Mutating a nanobody's CDR3 against a RelE/ParE family protein

The target was a RelE/ParE family plasmid stabilization protein from Lactobacillaceae: MTSEKYQIRFKGAAKQDITSLYNYLKQQFGSQVAHQKVNDLQDSISKLSNLSGLGRDASELSEVLTGYHYLHLTKNTVFYQILSNESRVEILRIYSNRMDVLEHLLSDFTDYDHNE

The starting binder was a 126-residue nanobody: QVQLQESGGGLVQAGGSLTLSCAVSGLTFSIEITGWFRQAPGKEREFVAAISRSGGSTYYTDSVKGRFTISRDNAKNTVFLQMNSLKPEDTAVYYCAADPQDLGVLPSYPLLYDYWGQGTQVTVSS

The site combined a target strand carrying Ile8, Arg9 and Phe10 with helical stretches from Gly12 to Asn23 and His35 to Ser46. The nanobody met it through CDR3, where all the mutations fell. Numbering is sequential along each chain, not an antibody scheme. All structures and binding effects here are a model's predictions, and none was measured.

The first mutant combined L103V, Y109F, L111K and L112G. Binder Leu103 had grazed target Lys15 and Thr19, while Tyr109 hydrogen bonded to His35 and Asn39 and lay against Val38, Asn39 and Gln42. Binder Leu111 had covered target Ile8, Phe10, Gln42 and Ser46, and Leu112 touched Phe10 and Ile18, with a backbone hydrogen bond to Lys15. Predicted recognition of the target was far poorer than in the starting design. No reliable pose emerged. Putting a charge on a greasy patch while deleting the neighboring side chain probably hurt, but the mutations could not be separated.

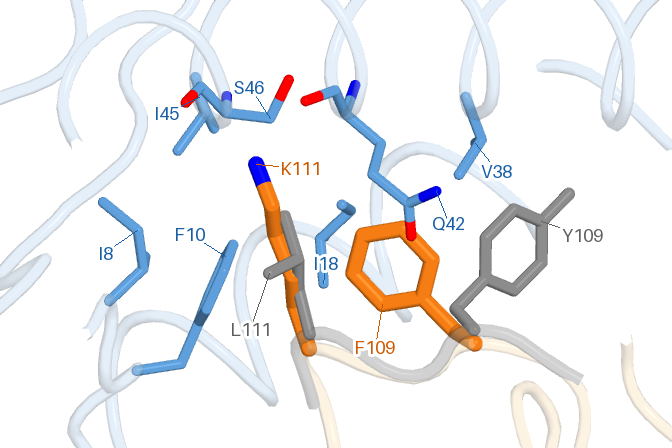
Y109F and L111K overlaid on the starting pose near target Ile8, Phe10, Val38 and Gln42, with old side chains gray, new ones orange and target residues blue. Throughout, dashed lines are the polar contacts of just the one model drawn; the text goes by what most predictions agree on, which may be fewer bonds.

L111V alone shortened the leucine that spanned target Ile8, Phe10, Gln42 and Ser46. Against the target, it made for a worse predicted binder. Valine kept Ile8 and Phe10 but lost Gln42 and Ser46, suggesting that leucine's length was needed to bridge strand and helix.

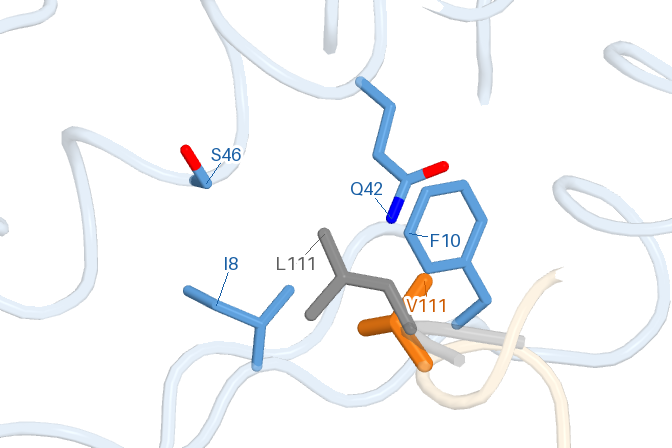
L111V with target Ile8, Phe10, Gln42 and Ser46.

Next came D99V, L106H, Y109S and L112F. Binder Asp99 had formed a salt bridge with target Lys15, and Leu106 rested on Ile18 and Tyr22. Binder Tyr109 and Leu112 had lain by target Val38 and Phe10, respectively. Taken together, the mutations appeared to disfavor binding strongly in the model. The binder could not be placed with confidence. Losing a charge pair while altering several packing residues was a plausible cause, with no single culprit identifiable.

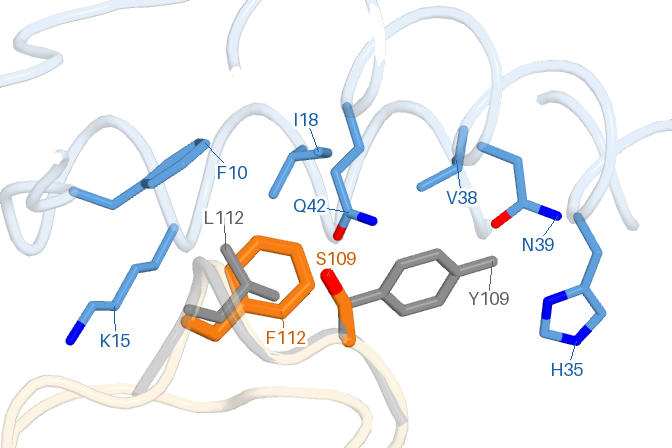
L112F and Y109S overlaid on the starting pose near target Phe10, Ile18, His35 and Asn39.

Another mutant carried L103R, Y109R, P110G and L112Y. Binder Leu103 had brushed target Lys15 and Thr19, Pro110 had brushed Gln42, and Tyr109 and Leu112 made the contacts already described. When this set was modeled, the complex was greatly destabilized. It had no dependable pose. An arginine near target Lys15, a floppier backbone and extra bulk beside Phe10 could each have contributed.

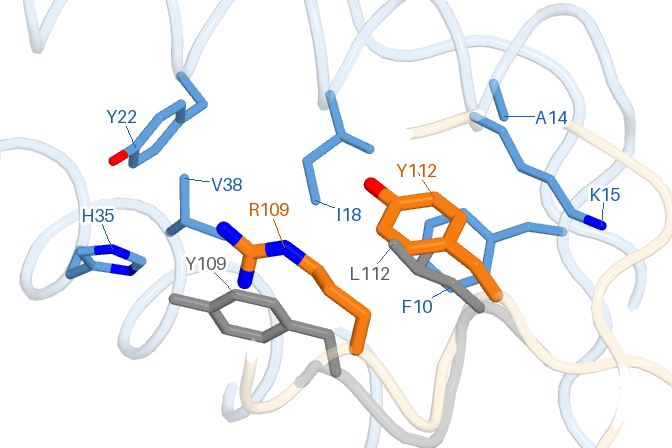
Y109R and L112Y overlaid on the starting pose near target Phe10, Ile18, His35 and Val38.

L112Q put an amide in place of the leucine lying on target Phe10 and Ile18. The computed verdict was a loss. The backbone hydrogen bond to target Lys15 survived, but both packing contacts disappeared. Binder Tyr109 also traded its hydrogen bond to target Asn39 for one to the His35 backbone. Glutamine is about leucine's size, so polarity was the likely problem on this hydrophobic surface.

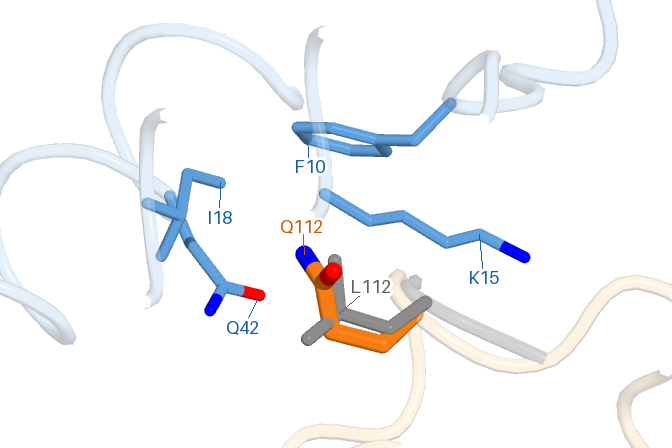
L112Q with target Phe10, Lys15, Ile18 and Gln42.

L106R replaced the leucine resting on target Ile18 and Tyr22. Its effect on binding was evaluated, and the prediction was strongly unfavorable. No trustworthy pose remained. Burying a charged group against these residues would cost it its water, probably with little in return.

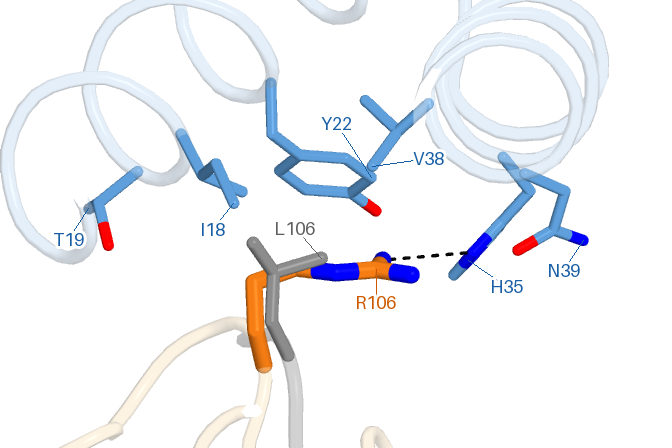
L106R with target Ile18, Tyr22, His35 and Val38.

P110A removed a proline that only skimmed target Gln42. In this mutant, predicted recognition was improved over the starting design, and it became the current lead. Alanine had no stable target contact, but binder Leu106 gained target Val38, and Tyr109 added a hydrogen bond to the His35 backbone. Releasing the proline's constraint may have let its neighbors settle better.

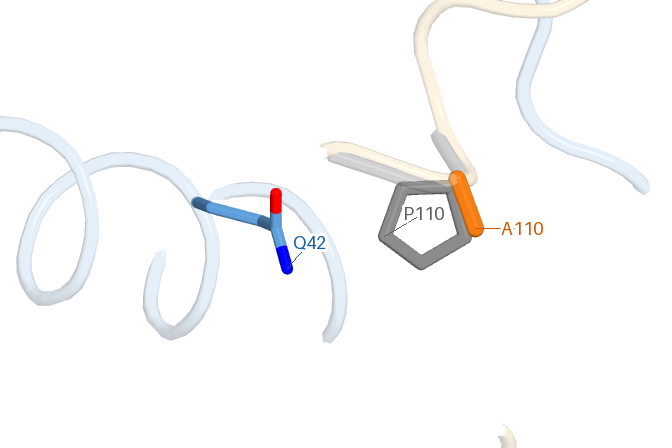
P110A beside target Gln42.

On that background, L112R changed the leucine against target Phe10 and Ile18. It made for a much worse binder in the prediction. The model found no convincing pose. As with glutamine, a polar group seemed unsuited to this patch, and arginine added bulk and a positive charge near target Lys15.

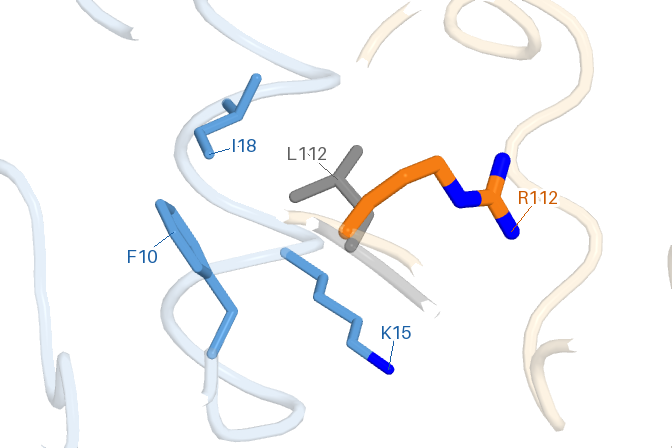
L112R with target Phe10, Lys15 and Ile18.

V105P altered a valine that, in the current lead, touched target Thr19 and Tyr22. Taken on its own, it appeared to favor binding in the model, and it joined P110A in the current lead. Proline kept both contacts. Binder Asp99 gained packing against target Lys15, while Leu106 lost Val38 and Leu111 lost Ser46. That mixed exchange did not explain the gain, though proline may have steadied the loop in its bound shape.

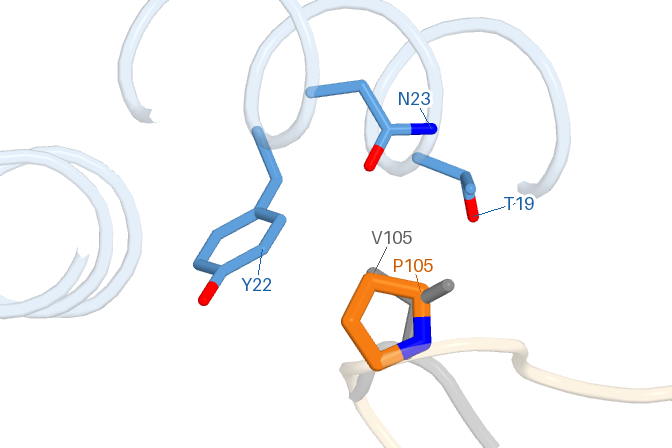
V105P with target Thr19, Tyr22 and Asn23.

L106V trimmed the leucine on target Ile18 and Tyr22. When it was modeled, the complex was destabilized. Valine kept both partners, and binder Leu103 and Leu111 picked up target Lys15 and Ser46, respectively. The contacts offered no clear explanation, although the shorter side chain may have fitted less snugly in this version of the loop.

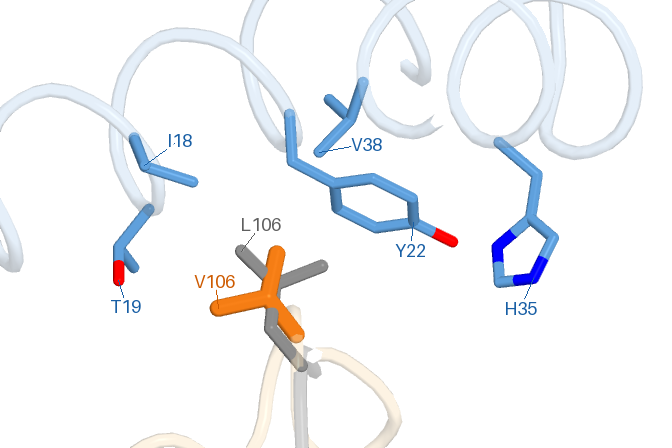
L106V with target Ile18, Thr19, Tyr22 and Val38.

Q101V replaced a glutamine that lay against target Gly12 and Lys15 and hydrogen bonded to the Gly12 backbone. The computed verdict was roughly neutral, and the current lead kept glutamine. Valine held only Lys15, while binder Leu103 gained target Lys15 and Leu106 regained Val38. Either the hydrogen bond was worth little or the new packing made up for it.

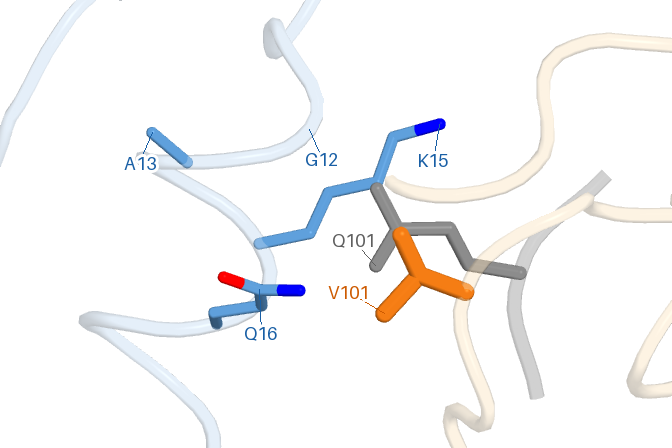
Q101V with target Gly12, Ala13, Lys15 and Gln16.

Y109P removed the tyrosine that hydrogen bonded to target His35 and Asn39 and covered Val38, Asn39 and Gln42. The predicted effect on binding was unfavorable. Proline made no lasting contact, and binder Leu111 lost target Gln42. Binder Pro107 picked up target Tyr22 and His35, and Leu103 picked up Lys15, but these apparently could not replace the tyrosine's hold on the helix.

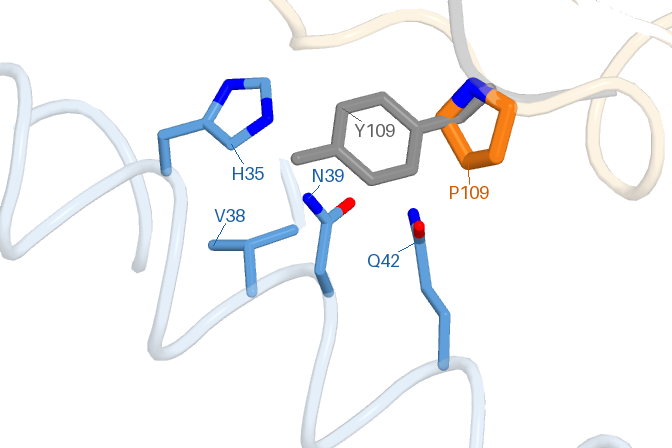
Y109P with target His35, Val38, Asn39 and Gln42.

L106K put lysine in place of the leucine on target Ile18 and Tyr22. Predicted recognition was far poorer than in the current lead. As with arginine, there was no credible pose, which supported the idea that this spot rejects a long, positively charged side chain.

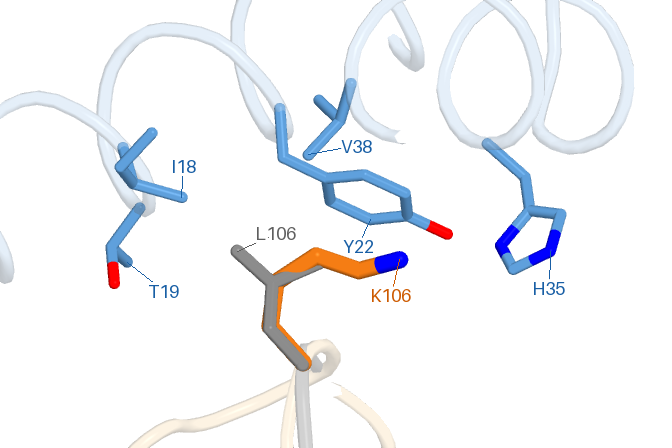
L106K with target Ile18, Tyr22, His35 and Val38.

Y109A cut the tyrosine along target His35, Val38, Asn39 and Gln42 down to a methyl group. It made for a worse modeled binder. Alanine only grazed Gln42, although binder Leu106 regained target Val38. Both the hydrogen bonds and the packing were gone, so this mutant could not show which mattered more.

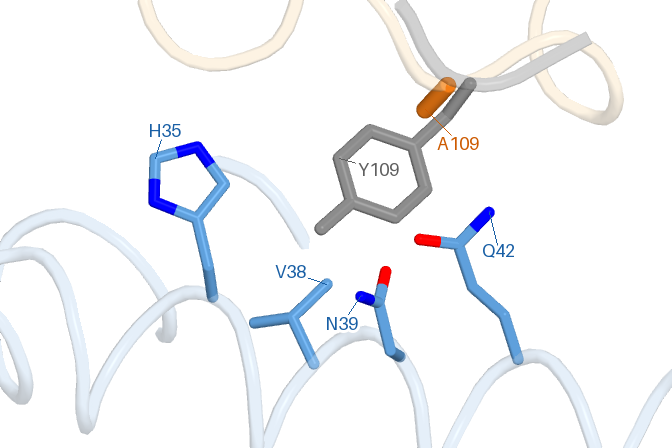
Y109A with target His35, Val38, Asn39 and Gln42.

The next mutant combined L106V, P107A, S108G and Y109L. Binder Leu106 had rested on target Ile18 and Tyr22, Pro107 and Ser108 had no persistent contacts, and Tyr109 had bonded to His35 and Asn39 while covering Val38, Asn39 and Gln42. Taken as a set, the mutations appeared to favor binding in the model, and all were kept. Val106 retained its partners, and Ala107 and Gly108 stayed off the target. Leu109 preserved the tyrosine's packing without its hydrogen bonds. Binder Ala110 and Leu111 gained backbone hydrogen bonds to target Gln42, and Leu111 gained packing on Ile8.

The more flexible loop may have reseated itself against the helix, using the backbone NH that P110A had freed. No single mutation could take the credit, and L106V had been a predicted loss alone, so its effect may depend on its neighbors.

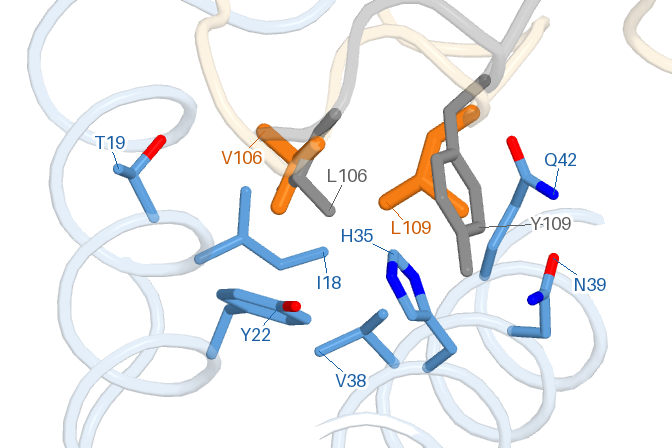
Y109L and L106V with target Ile18, Tyr22, Val38, Asn39 and Gln42.

That mutant was the best overall, carrying V105P, L106V, P107A, S108G, Y109L and P110A: QVQLQESGGGLVQAGGSLTLSCAVSGLTFSIEITGWFRQAPGKEREFVAAISRSGGSTYYTDSVKGRFTISRDNAKNTVFLQMNSLKPEDTAVYYCAADPQDLGPVAGLALLYDYWGQGTQVTVSS

It was predicted to bind far better than the starting design, with a confidently modeled interface.

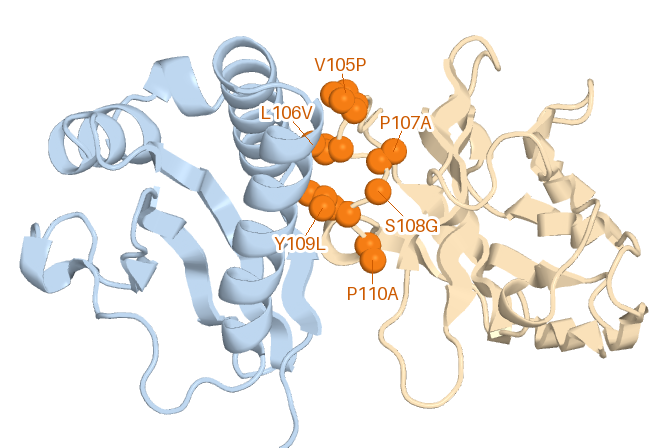
The final complex, with the target pale blue, the binder pale orange and side chains that differ from the start as orange spheres.

The predictions favored a row of hydrophobic side chains on the binder. Leu111 bridged target Ile8 and Phe10 to Gln42 and Ser46, and Leu112 sat on Phe10. Position 106 needed an aliphatic residue on target Ile18 and Tyr22, leucine in the original loop or valine in the remodeled one. Position 109 needed enough reach to cover target Val38, Asn39 and Gln42, which tyrosine and leucine both supplied. Around these, the model preferred proline at 105 and alanine over proline at 110.

Polar contacts centered on target Lys15, which formed salt bridges with binder Asp99 and Asp114 and bonded to the Leu112 backbone, and on target Gln42, which bonded to the backbone at 110 and 111. Binder position 101 tolerated valine. The predictions argued against positive charge at 106 or 112, glutamine at 112, shortening 111 to valine, and alanine or proline at 109. Framework Glu44 of the binder ended up near the like-charged target Asp43, a possible repulsion that went untested.